The target is an EfeO-type cupredoxin-like domain-containing protein from Sulfitobacter sp. JL08: MCLASIGRADEQVIIVMSNTFFPDISYVEVGDTIRFVNSTTQDQTIISADAAWSVGPLAAGQEAVMTVVQGISTEFRSAALVSMDGSFSFAPTPME

The starting binder is an antibody Fv: VH: QVQLVQSGAEVKKPGSSVKVSCKASGYTFTDFDINWVRQAPGQGLEWMGRVIPQFGLTDYAEKFKKRVTITADKSTSTAYMELSSLRSEDTAVYYCARRIENGPAFLYWGQGTLVTVSS VL: EIVLTQSPDFQSVTPKEKVTITCSANSALNNMYWYQQKPDQSPKLWVHGTSTLASGVPSRFSGSGSGTDFTLTINSLEAEDAATYYCHHNRNFTHTFGGGTKVEIK

In silico complex, binder last:
């Protein structure tokens, strides 16, 4: 019997690009996994606003995952490209 | 035991600079940022900035951005806050602080360093 | 930029009475953090994650709130609770404190 994953096992993919994260806002729930994919030619490390979590360093084309936990810092940026910001949102995905 | 031990009190003249140190122990220094918070006499807490020692990255409050430099020395596990062009309103106790493991709350605080700016 | 406005600035309260301290933000926040500070001491973490009491904090304290409005409550004031209380949040890679609320025993 397959166990259906509801909201907790969902994977959100974030592409690290040279000027932005794609998407720059990811809509998540506690228990989701976030997969960061480095599409740039430089090593990339992703750091949260409070510095409590980080992902990387990721070499060009490398990927890594993290899990969304209760109380996680929702803002992040690249250590190398500090003008580039991304975020998680727990609000429902926007419609219309 | 996480400890943050700061350098001693200083008396400075207007227009000069002060550099306060914060020696960290009891944890892996590069795993946490060090934040600087000041408090003028009878006033509230005011966040000045932070350094992320692993990357040498800094963030500053807009009010202090042009006068503050925060650095870290990984070899001595010590953070520094330097404030230039001192004015009398910079008279305050300066604290360093470290966050909890899983959030931005400041659990560990240095003992504070009184900086007095007087002519 | 986040602005945290604490209210009231000052309270003088009879022992055993309820104290309510508010912290209002200029935009919705996901959490709030609170500190207690007594004269000539470093601040102490008091509440984290909006409602989680720090180690050693008496159960007469509680934190609550969401969106733009957060509260710290002392349901029965004790003499040792006389202190200044600050709210705190991290946003846009920076930190902000509220202006503080001084609580005294009447």

The site spans target strands and loops, with a mostly nonpolar patch at T45, I47 and A79, a loop from A49 to A52, and a charged region around E75, R77 and D85. Numbering runs sequentially along each chain, without an antibody scheme. Every structure and outcome here is computed, and nothing is measured.

Each variant is built on and compared with the reference, the best design so far, initially the starting Fv.

## Heavy-chain 33 and 55

Heavy-chain D33 rests against target A51, and heavy-chain F55 against target T45 and I47. What do D33→T and F55→M do?

The variant ranks far worse, with no reliable placement on the target. Losing either the charge or the ring could be responsible.

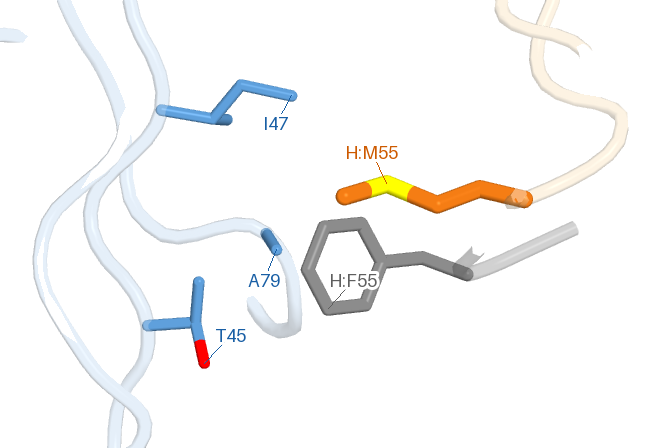
Heavy-chain F55→M near target T45, I47 and A79, with the old side chain gray, the new one orange and target residues blue. Only one of the repeated predictions is pictured each time, with dashes for its possible hydrogen bonds; some don't hold up in repeat predictions, and the text doesn't count them.

## Heavy-chain 58 and 105

Heavy-chain T58 grazes target R77, while heavy-chain A105 has no consistent contact. How do T58→I and A105→G fare?

The pair ranks better and becomes the reference. Neither new residue steadily touches the target, so contacts don't explain the gain.

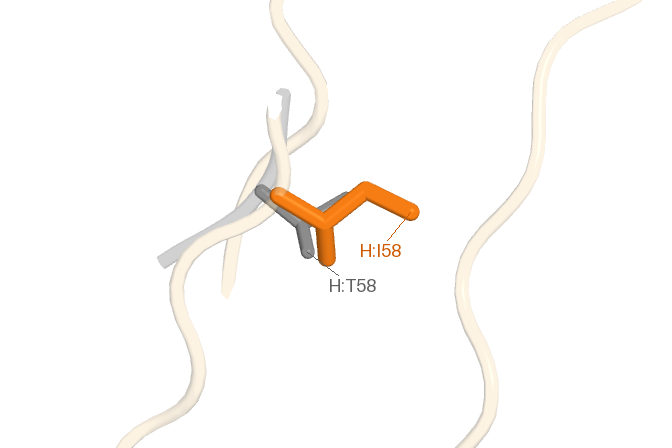
Heavy-chain T58→I, with no target residue near enough to draw.

## Heavy-chain 55 and 104

Heavy-chain F55 now covers target T45, I47 and A79, and heavy-chain P104 meets target D50. What follows from F55→Q and P104→R?

This design ranks far lower and has no dependable pose. Both changes put flexible, polar groups in place of nonpolar rings, which may spoil the fit.

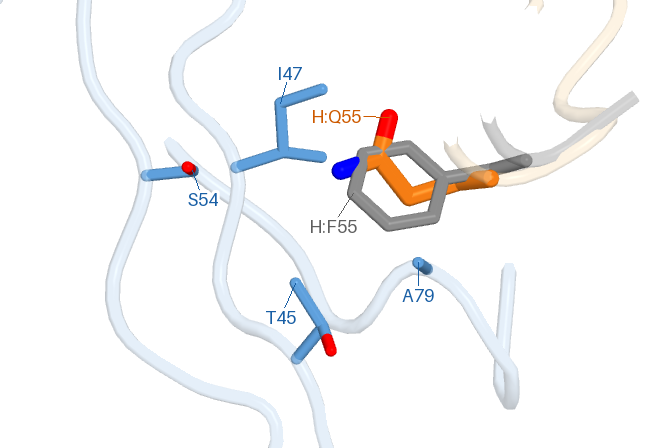
Heavy-chain F55→Q beside target T45, I47, S54 and A79.

## Heavy-chain 102, light-chain 90

Heavy-chain N102 brushes target A52, and light-chain N90 hydrogen-bonds to the backbone of target D50. What about two aromatics, N102→Y and N90→F?

Together they rank far worse, leaving the docking uncertain. Either ring might crowd the target loop.

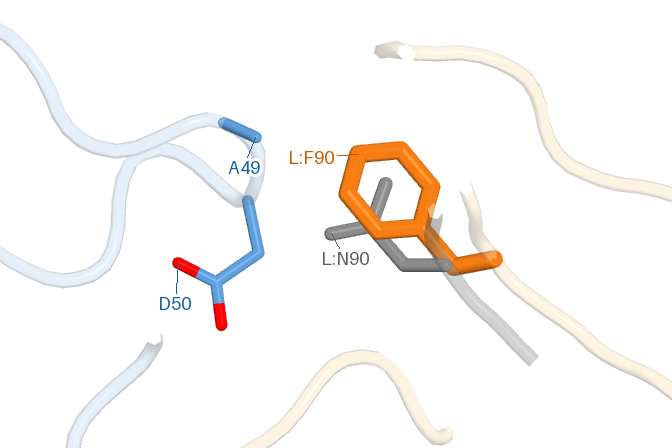
Light-chain N90→F beside target A49 and D50.

## Heavy-chain 99, light-chain 91

Heavy-chain R99 hydrogen-bonds to the target backbone at D50 and A51 and leans on A52. Light-chain R91 just reaches target E75. Where do R99→Y and R91→P land?

They rank far lower, and no convincing complex emerges. Tyrosine probably cannot replace arginine's multiple hydrogen-bond donors, though proline could also distort its light-chain loop.

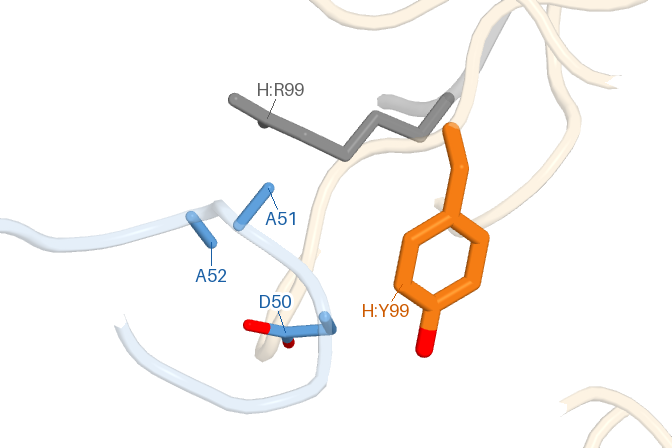
Heavy-chain R99→Y, overlaid on the reference pose, with target D50, A51 and A52.

## Heavy-chain 55, 57 and 104

Heavy-chain F55 covers the nonpolar patch, heavy-chain L57 meets target R77 and V82, and heavy-chain P104 meets target D50. What happens with F55→S, L57→D and P104→Y?

The result ranks far worse, without a trustworthy pose. Aspartate could in principle pair with target R77, but the loss of nonpolar packing may matter more.

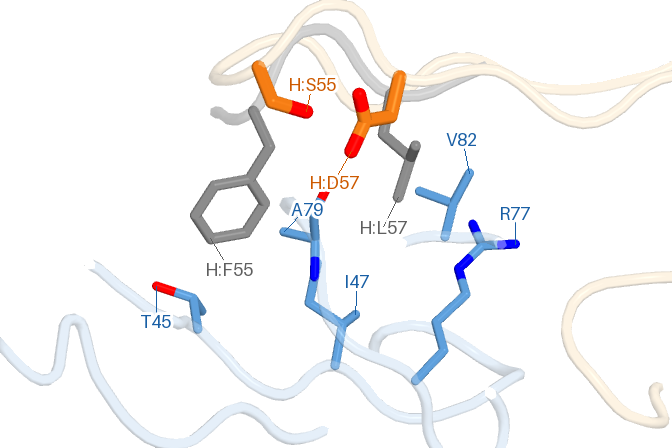
Heavy-chain F55→S and L57→D, overlaid on the reference pose, with target T45, I47, R77, A79 and V82.

## Light-chain 90

Light-chain N90 sits against target D50 and bonds to its backbone. What does N90→L do alone?

It ranks higher and is carried forward. Leucine gives up the hydrogen bond and nestles against target A49 and D50, while light-chain F93 loses contact with target E75. Moderate nonpolar bulk seems to suit this spot. The earlier phenylalanine may be too large, or its partner change may be at fault.

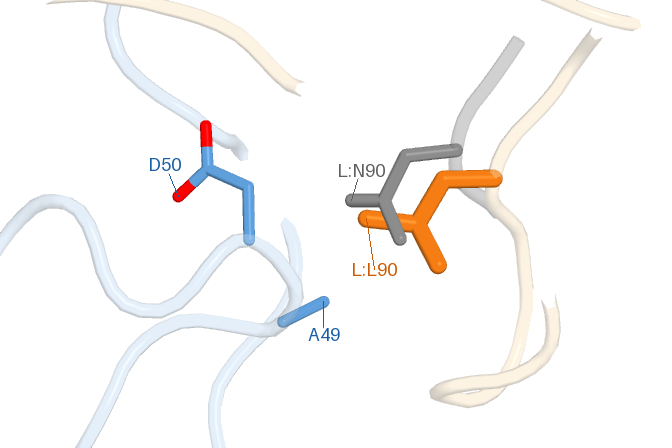
Light-chain N90→L beside target A49 and D50.

## Heavy-chain 53, light-chain 91 and 92

Heavy-chain P53 has no lasting target contact. Light-chain R91 skims target E75, to which light-chain N92 makes a backbone hydrogen bond. How do P53→I, R91→S and N92→H compare?

The trio ranks better, giving a new reference. Contacts at these positions stay the same, and heavy-chain D33 eases away from target A51. Loop shape might account for the gain, but no single change can take credit.

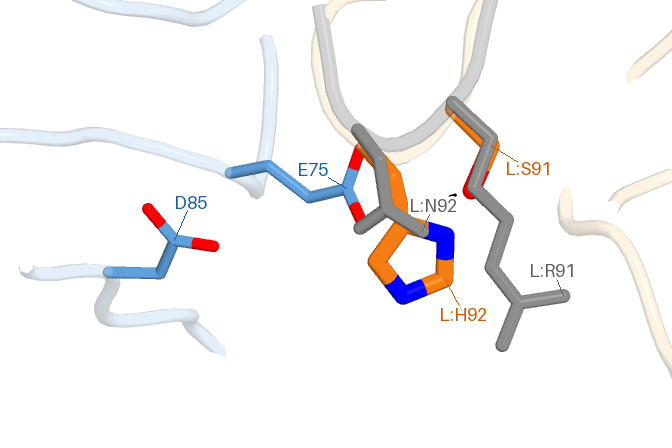
Light-chain N92→H and R91→S with target E75 and D85.

## Heavy-chain 50 and 55, light-chain 30

Heavy-chain R50 bonds to the backbone of target A49 but lies near the similarly charged target R77. Heavy-chain F55 covers target T45, I47 and S54, and light-chain N30 grazes target T74. What comes of R50→I, F55→R and N30→I?

The variant ranks far lower and cannot be placed with confidence. Any relief from repulsion may be outweighed by losing the backbone bond or putting charge over target I47.

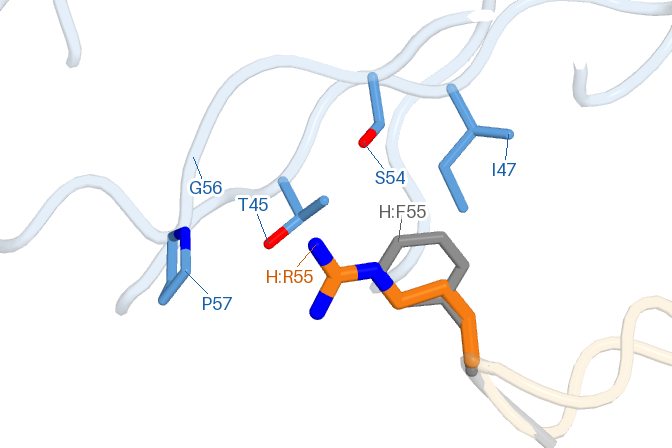
Heavy-chain F55→R, overlaid on the reference pose, near target T45, I47 and S54.

## Heavy-chain 59, light-chain 93

Heavy-chain D59 forms a salt bridge with target R77, and light-chain F93 lies against target A49, F76, R77 and D85. What do D59→F and F93→Y bring?

They rank far worse. Heavy-chain F59 still touches target R77, and light-chain Y93 adds hydrogen bonds to target D85 and the backbone of F76 and R77. The lost salt bridge, or the cost of burying a hydroxyl, may outweigh those bonds.

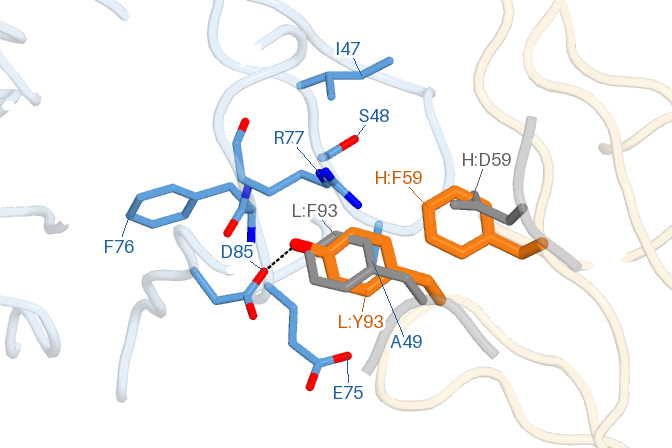
Light-chain F93→Y and heavy-chain D59→F near target A49, F76, R77 and D85.

## Heavy-chain 52 and 99

Heavy-chain I52 presses on target A51, while heavy-chain R99 holds the target loop from D50 to A52. How does the design respond to I52→T and R99→Q?

It ranks far lower. Threonine only skims the target, and glutamine keeps just the backbone bond to target D50. A looser hold on this loop is the likely cause.

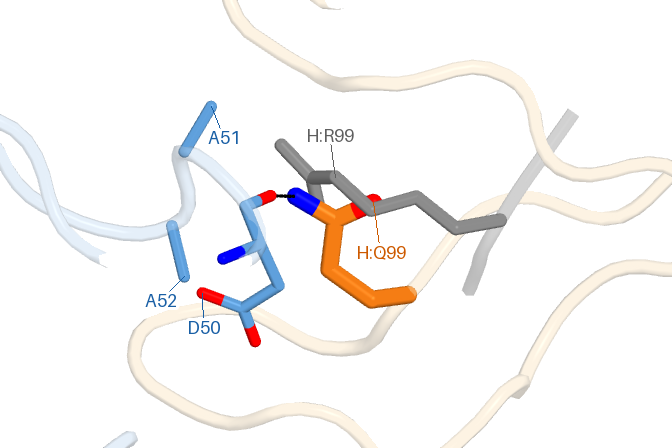
Heavy-chain R99→Q with target D50, A51 and A52.

## Heavy-chain 55 and 58, light-chain 91

Heavy-chain F55 contacts target T45, I47 and S54, heavy-chain I58 has no steady partner, and light-chain S91 brushes target E75. What if F55→W joins two reversions, I58→T and S91→R?

The variant ranks about level, so the reference stays. Tryptophan still covers target T45 and I47, suggesting that another aromatic fits, although the three effects could offset one another.

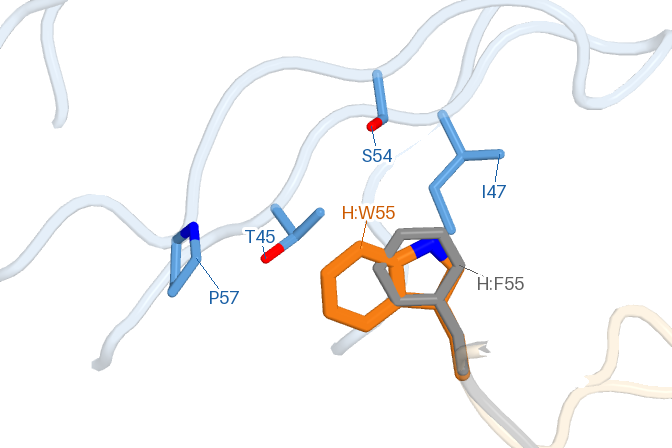
Heavy-chain F55→W near target T45, I47, S54 and P57.

## Heavy-chain 55, 57 and 99

In the heavy chain, F55 covers the nonpolar patch, L57 meets target A79, and R99 bonds to the target loop. What about F55→W with L57→I and R99→S?

This combination ranks far worse. Tryptophan keeps target T45 and I47, but isoleucine makes only glancing contacts and serine no steady ones. Since the previous variant tolerates tryptophan, suspicion falls on the other two changes, especially the lost arginine.

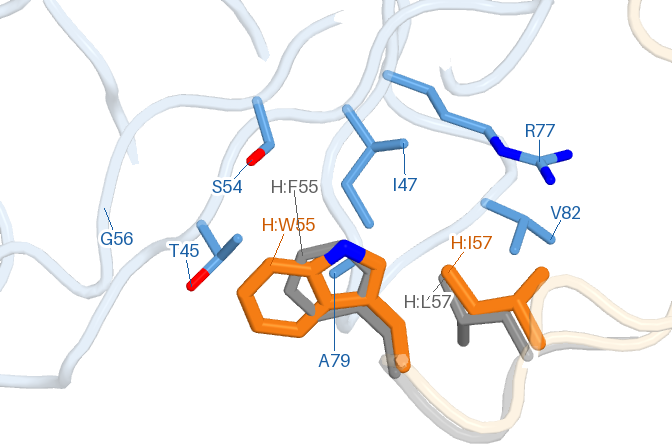
Heavy-chain F55→W and L57→I near target T45, I47, R77 and A79.

## Heavy-chain 33

Heavy-chain D33 now only grazes target D50 and A51. What does D33→I do?

On its own it ranks far lower, with no credible pose. Such faint contacts don't explain this. The aspartate may help position heavy-chain R50 or R99, which would also fit the earlier result with threonine.

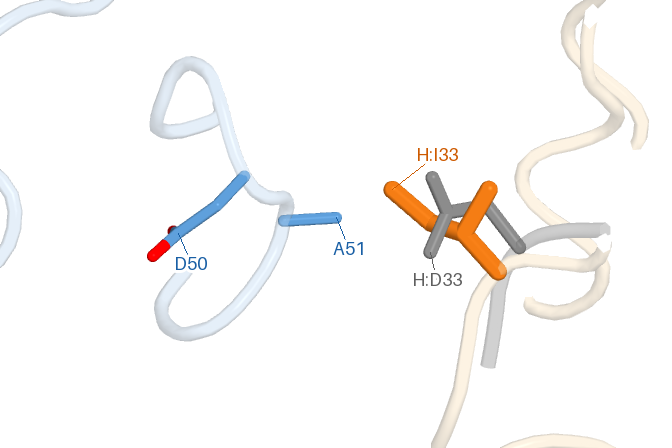
Heavy-chain D33→I beside target D50 and A51.

## Heavy-chain 104

Heavy-chain P104 rests on target D50. How does P104→I fare?

It ranks worse, and isoleucine scarcely reaches target D50. Proline's compact ring may set the loop's shape, consistent with the earlier variants carrying arginine or tyrosine here.

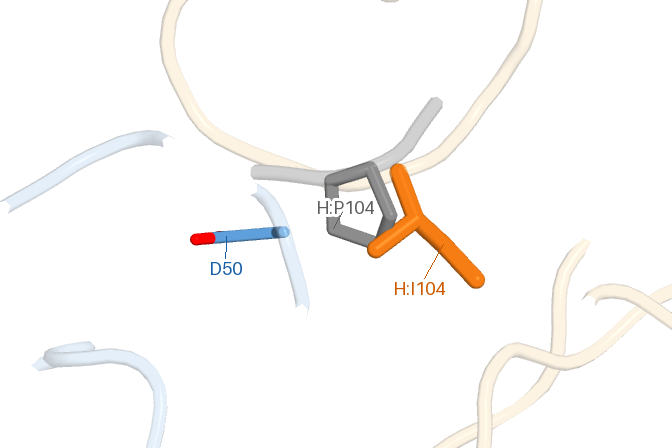
Heavy-chain P104→I beside target D50.

## The final design

The best design carries heavy-chain P53→I, T58→I and A105→G with light-chain N90→L, R91→S and N92→H. It ranks far better than the start, and its predicted interface is moderately confident.

Its sequence is: VH: QVQLVQSGAEVKKPGSSVKVSCKASGYTFTDFDINWVRQAPGQGLEWMGRVIIQFGLIDYAEKFKKRVTITADKSTSTAYMELSSLRSEDTAVYYCARRIENGPGFLYWGQGTLVTVSS VL: EIVLTQSPDFQSVTPKEKVTITCSANSALNNMYWYQQKPDQSPKLWVHGTSTLASGVPSRFSGSGSGTDFTLTINSLEAEDAATYYCHHLSHFTHTFGGGTKVEIK

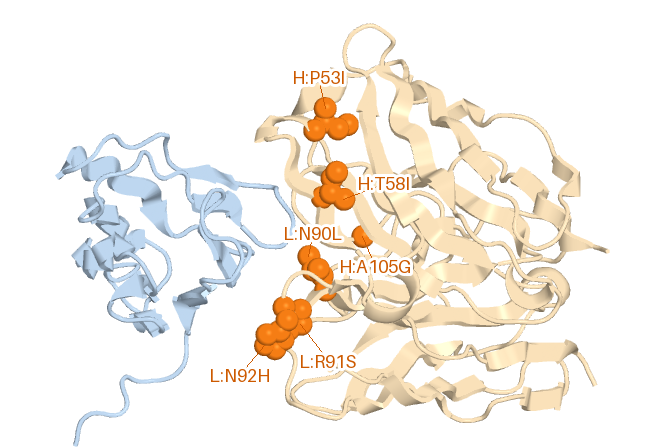
The final complex, with the target pale blue, the binder pale orange and changed side chains as orange spheres.

## What this target wants

At the target's A49–A52 loop, the predictions favor hydrogen-bond donors that reach the backbone, supplied by heavy-chain R50 and R99. Modest nonpolar side chains surround them: heavy-chain I52 and P104, and light-chain L90. Heavy-chain D33 is worth keeping despite its slight contact.

Elsewhere, they favor an aromatic at heavy-chain 55 over target T45 and I47, leucine at heavy-chain 57, an acid at heavy-chain 59 facing target R77, and phenylalanine at light-chain 93. Light-chain 92 reaches target E75 through a backbone bond with either asparagine or histidine.

Only heavy-chain 33 and 104 and light-chain 90 are tested alone, so the other preferences are less certain. With that caution, the predictions argue against removing heavy-chain R50, R99 or the two acids, placing polar side chains over the nonpolar patch, or crowding the target loop with large rings.